Substitutions in a minibinder against a Prevotellaceae lipocalin-like protein

The target is a lipocalin-like domain-containing protein from Prevotellaceae, possibly represented here by a single domain. The site is a highly charged stretch of β-strand from Val38 to Gly46. All structures and binding outcomes below are computed, not measured.

Target sequence: MFTSCGDDDSKTDDSQSWICGKWDVSVDVTNYENNKVVEHRTDRKGTAKFERNGTLSGFEDFTKWKLTANTLTVSGSKGNVSEKTFNISTDANNQIFTFTEEIETLKTNDSTSANGKIEKKCIKVYVFRKDYTYSSNKQ

Starting 75-residue binder: MVEKFRFNRPLTWEDADKVAEELKKEYPGYKAELMQIFREEGTTWKIYLVDENGKRILVLVYDSNGKLKKKKLLQ

Predicted complex (target, then binder):
Amino acid sequence: MFTSCGDDDSKTDDSQSWICGKWDVSVDVTNYENNKVVEHRTDRKGTAKFERNGTLSGFEDFTKWKLTANTLTVSGSKGNVSEKTFNISTDANNQIFTFTEEIETLKTNDSTSANGKIEKKCIKVYVFRKDYTYSSNKQ
Amino acid sequence: MVEKFRFNRPLTWEDADKVAEELKKEYPGYKAELMQIFREEGTTWKIYLVDENGKRILVLVYDSNGKLKKKKLLQ
């Protein structure tokens, strides 16, 4: 449920309104095998849109968002996307917010592997930058 | 798209952005996904156009010297 969001100016606290709008999304991806970097890439994923009604588009398959303090929860009904929660950090002017996702995949006792164990880790740093060139005629 | 997509040096993000903007002029209504991929042999790039559902419809692949190795309409 929204109390306030986006372009609305409310007498109640608009603590969530800064996130409404369009954001350019990039992801710095680092893949490790046995503590060694095996791939590093930067993906720019286009523009995500956070709408006042809690609708989210342009960020993976998520269709809904909720922000409570610095905790961003995203979820969706498209393809039954699971709910994810991220702790976000913002810059002083709310023009950039970031969060990190760490995914560890342990592969142990692989009977076909010579050393029997491969530890895989993926660190993703998401960077959302406000996209005012797309969303407005601010000149 | 010959000169606008031709490079004789490794691409920068500015170069990739310009390629993406030119592609969006040719295919209005699509958005771009850009990948800068770092490997020991050098930095390569992929530029995708995606439709409103996130499906990739076109890919451009640049090698570490900025040569366009692939431009393909995807299914």

The binder's first strand pairs with the site: its Leu34, Gln36 and Phe38 form backbone hydrogen bonds with target Arg44, Thr42 and His40, respectively. Binder Ile37 lies against target Arg41. From the first helix, Trp13 rests on target Thr42 and Arg44, and Asp17 forms a salt bridge with Arg44. Each variant is compared with the parent sequence, the best design up to that point. Substitutions always refer to the binder.

Modeling suggests that K31L/M35A/Q36W loosens binding. In the parent's pairing strand, Lys31 has no stable contact, Met35 grazes target Thr42 and Asp43, and Gln36 supplies a backbone bond. The variant cannot be placed reliably, so the responsible substitution is unknown.

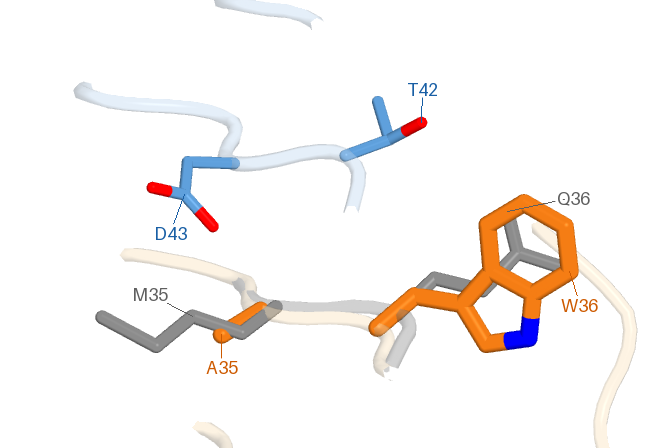
Q36W and M35A overlaid on the parent pose near target Thr42 and Asp43, with old side chains gray, new ones orange and target residues blue. The close-ups each come from a single predicted structure, whose polar contacts are dashed; the text follows the consensus of the predictions, so the two can differ.

K31Y/E33Y/I37T is predicted to be unfavorable. It removes two strand charges, including Glu33 at the fringe of target Arg44, and shortens the side chain lying against target Arg41. Poorer packing there may contribute, but the binding mode is uncertain.

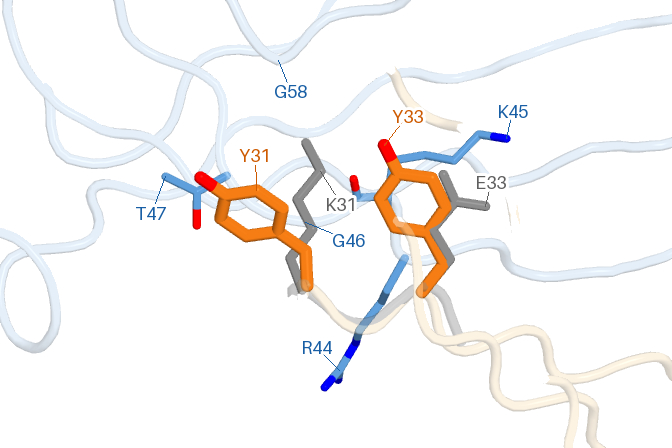
E33Y and K31Y overlaid on the parent pose, with target Arg44, Lys45 and Gly46.

With D17M, computed affinity decreases, and no dependable pose emerges. Methionine cannot replace the helix's salt bridge to target Arg44, which suggests that this charge pair helps anchor the binder.

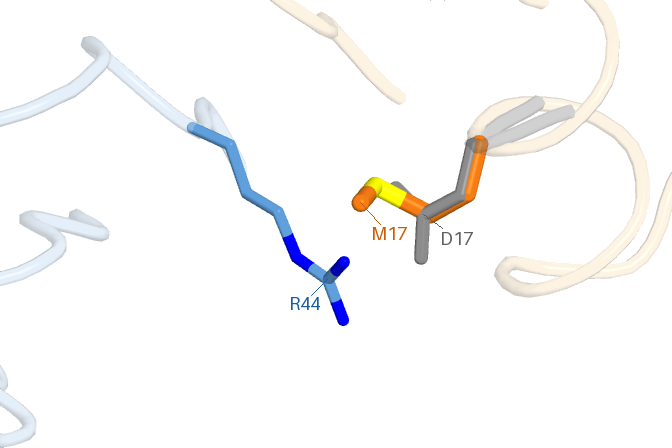
D17M overlaid on the parent pose beside target Arg44.

For A32E/L34I/M35F, predicted binding deteriorates. The strand gains a charge at a noncontacting position, a β-branched residue opposite target Arg44 and an aromatic ring near the acidic Asp43. Without a reliable pose, these effects cannot be separated.

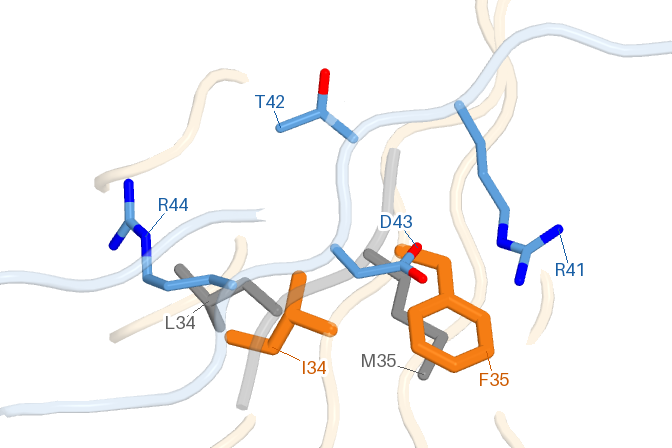
L34I and M35F with target Arg41 through Arg44.

The M35R variant looks like an improvement in the model. Where methionine only brushed the target, arginine lies along its Arg41 and Asp43 and forms a salt bridge with Asp43. That pairing apparently outweighs the nearby positive charge of Arg41. M35R enters the parent sequence.

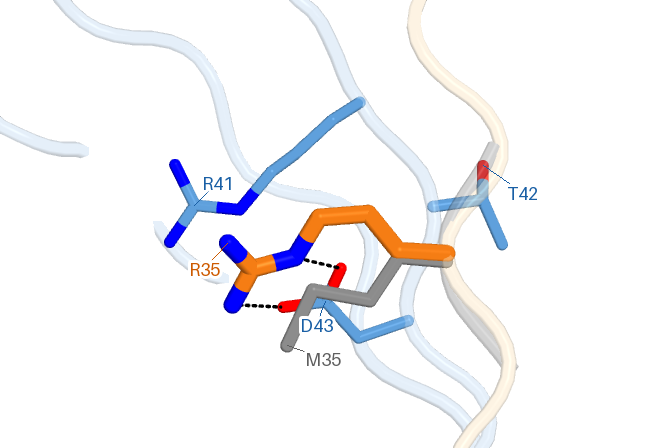
M35R with target Arg41, Thr42 and Asp43.

Modeling suggests that L34Y/R35Y/R56H greatly loosens binding, and the pose becomes uncertain. The variant gives up the new salt bridge, adds bulk opposite target Arg44 and alters a loop residue near target Lys45. Loss of the bridge is a plausible contributor.

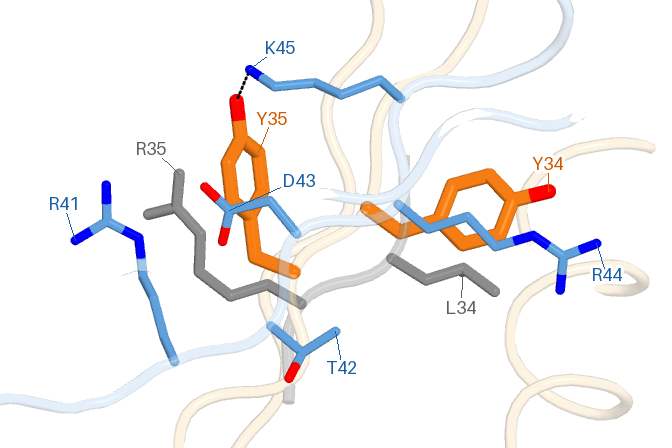
R35Y and L34Y with target Arg41 through Lys45.

R56D is predicted to be strongly unfavorable. Binder Arg56 sits close to the like-charged target Lys45, so an acid might seem a better partner, yet the variant has no credible pose. The contacts do not explain this result.

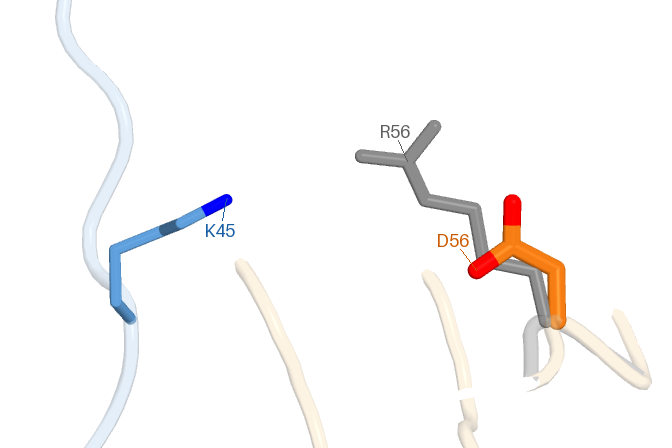
R56D overlaid on the parent pose near target Lys45.

With E33K, computed affinity decreases and placement is unreliable. The parent's glutamate only skims target Arg44 and Lys45, but reversing its charge beside two basic residues probably introduces repulsion.

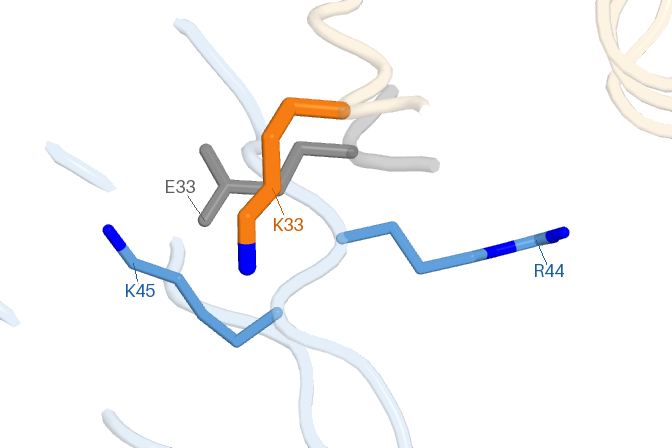
E33K with target Arg44 and Lys45.

For R35V, predicted binding deteriorates sharply, leaving no trustworthy pose. Valine is short and nonpolar and cannot pair with target Asp43. This single substitution supports the inference that a long, polar side chain matters here.

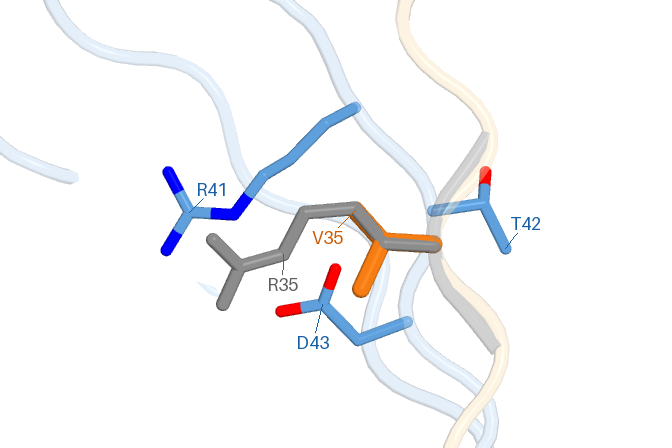
R35V overlaid on the parent pose, with target Arg41, Thr42 and Asp43.

The I37V variant looks like a step backward in the model. Valine keeps the contact with target Arg41 and adds one with Glu39, while binder Arg39 gains a salt bridge to that same glutamate. These contacts do not account for the decline, and Ile37 stays.

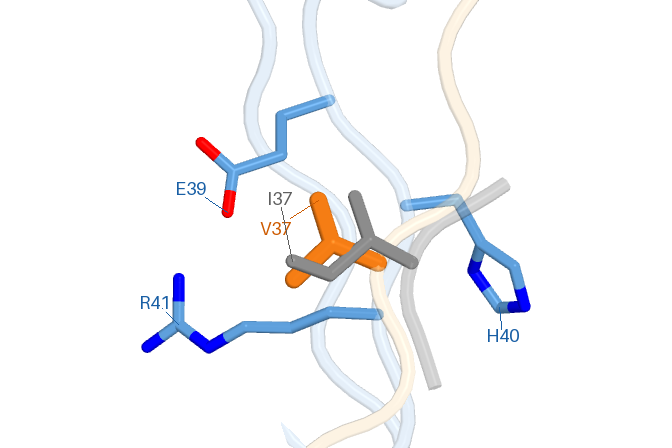
I37V with target Glu39, His40 and Arg41.

Modeling suggests that Q36E/F38T tightens binding substantially. Both strand positions keep their backbone bonds, to target Thr42 and His40. The phenylalanine's packing against His40 and Arg41 disappears, while binder Arg39 now lies against target Glu39 and forms a salt bridge. Threonine favors β-structure and may help this end of the strand settle, although neither substitution is tested alone. Both are carried forward.

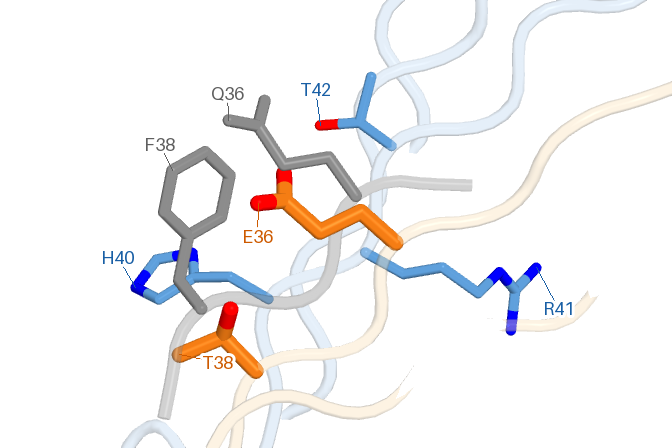
F38T and Q36E with target His40, Arg41 and Thr42.

R35Q/T38N/R56I is predicted to be roughly neutral. Gln35 replaces the salt bridge to target Asp43 with a hydrogen bond and no longer puts a like charge beside Arg41. Asn38 keeps the strand pairing and adds packing and another hydrogen bond to target His40. Ile56 removes the charge near target Lys45 and makes no lasting contact. Gains and losses may offset each other, and the parent is retained.

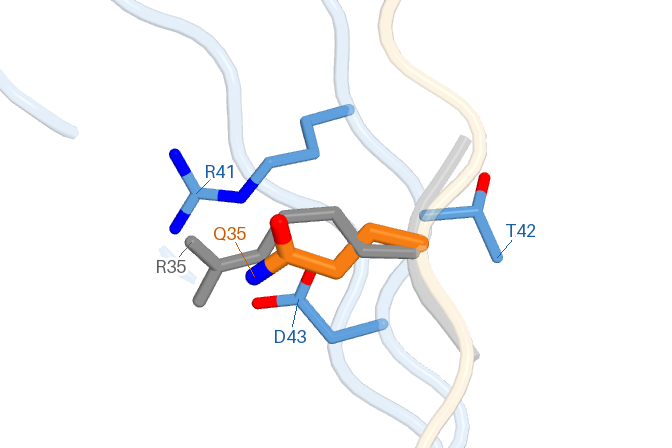
R35Q with target Arg41, Thr42 and Asp43.

With N53F, computed affinity is about maintained. Neither side chain at this loop position engages the target consistently, so the ring probably has nothing to bind. It is not adopted.

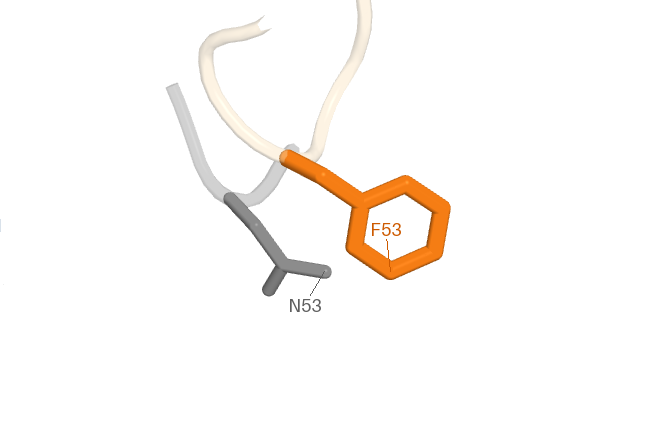
N53F, with no target residue close enough to be drawn.

For R35I/R39N, predicted binding deteriorates markedly and the pose is unresolved. The substitutions remove the strand's salt bridges to target Asp43 and Glu39. The result resembles that of R35V, so the separate cost of losing Arg39 is unknown.

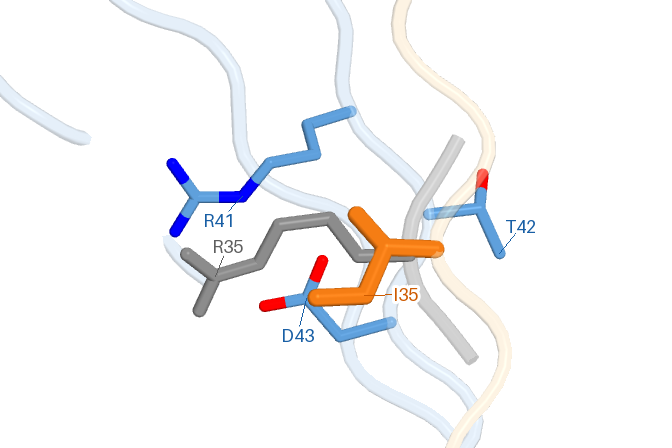
R35I with target Arg41, Thr42 and Asp43.

The E33H/E36K/S64E variant looks like an improvement in the model. His33 rests against target Lys45 as the glutamate did, Lys36 keeps the backbone bond to target Thr42, and loop position 64 remains out of contact. Binder Arg56 is no longer close to target Lys45, which may ease repulsion, but no single substitution can be credited. All three join the parent sequence.

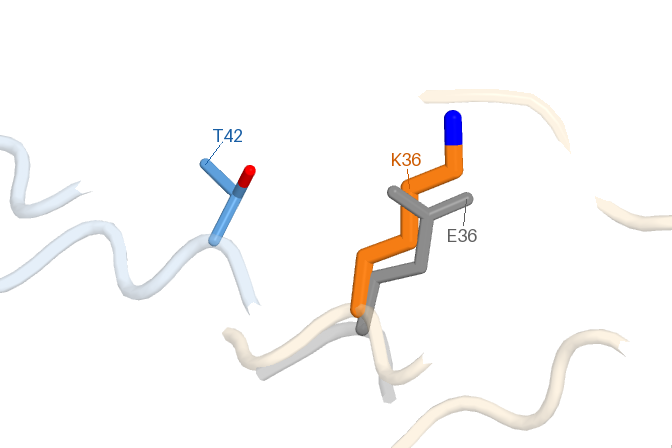
E36K with target Thr42.

Modeling suggests that H33I/L34V/R39W greatly loosens binding. It places β-branched residues opposite target Lys45 and Arg44 and removes the salt bridge to target Glu39. That lost pairing may matter, but no reliable pose is available to show it.

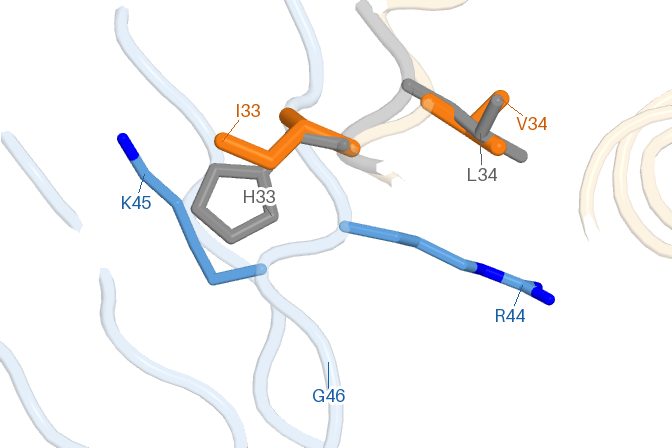
L34V and H33I with target Arg44, Lys45 and Gly46.

The best design overall differs from the start by E33H/M35R/Q36K/F38T/S64E. Its interface is modeled with confidence, and it is predicted to bind far better than the starting binder.

Final sequence: MVEKFRFNRPLTWEDADKVAEELKKEYPGYKAHLRKITREEGTTWKIYLVDENGKRILVLVYDENGKLKKKKLLQ

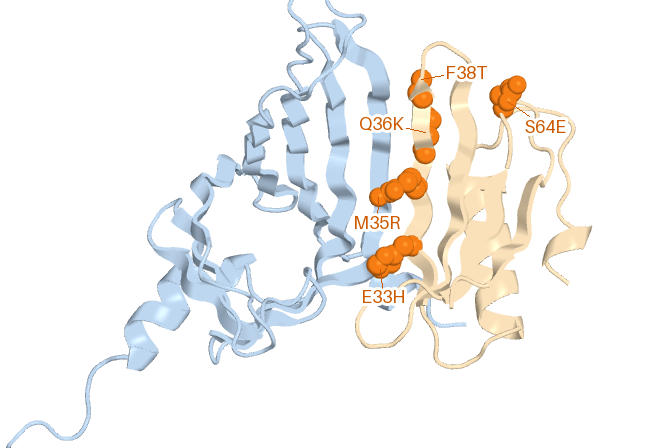
The final complex, with the target pale blue, the binder pale orange and side chains that differ from the start as orange spheres.

The predictions favor a binder strand that pairs through positions 34, 36 and 38 with the backbone of target Arg44, Thr42 and His40, supported by side chains that complement the site's charges. The clearest preferences are Asp17 against target Arg44 and a long, polar residue at 35 against target Asp43, preferably arginine, with glutamine tolerated in one combination. The best design also has Arg39 paired with target Glu39, Ile37 against Glu39 and Arg41, His33 against Lys45, and Trp13, never varied, over Thr42 and Arg44. Position 36 accepts long polar residues of either charge, and 38 accommodates a small polar one. Leu34 is worth keeping, although its replacements all come with other changes.

The predictions disfavor hydrophobic residues at 17 and 35, lysine at 33, a shorter side chain at 37 and aspartate at 56. That last case shows that a nearby opposite charge on the target is not enough to justify a substitution.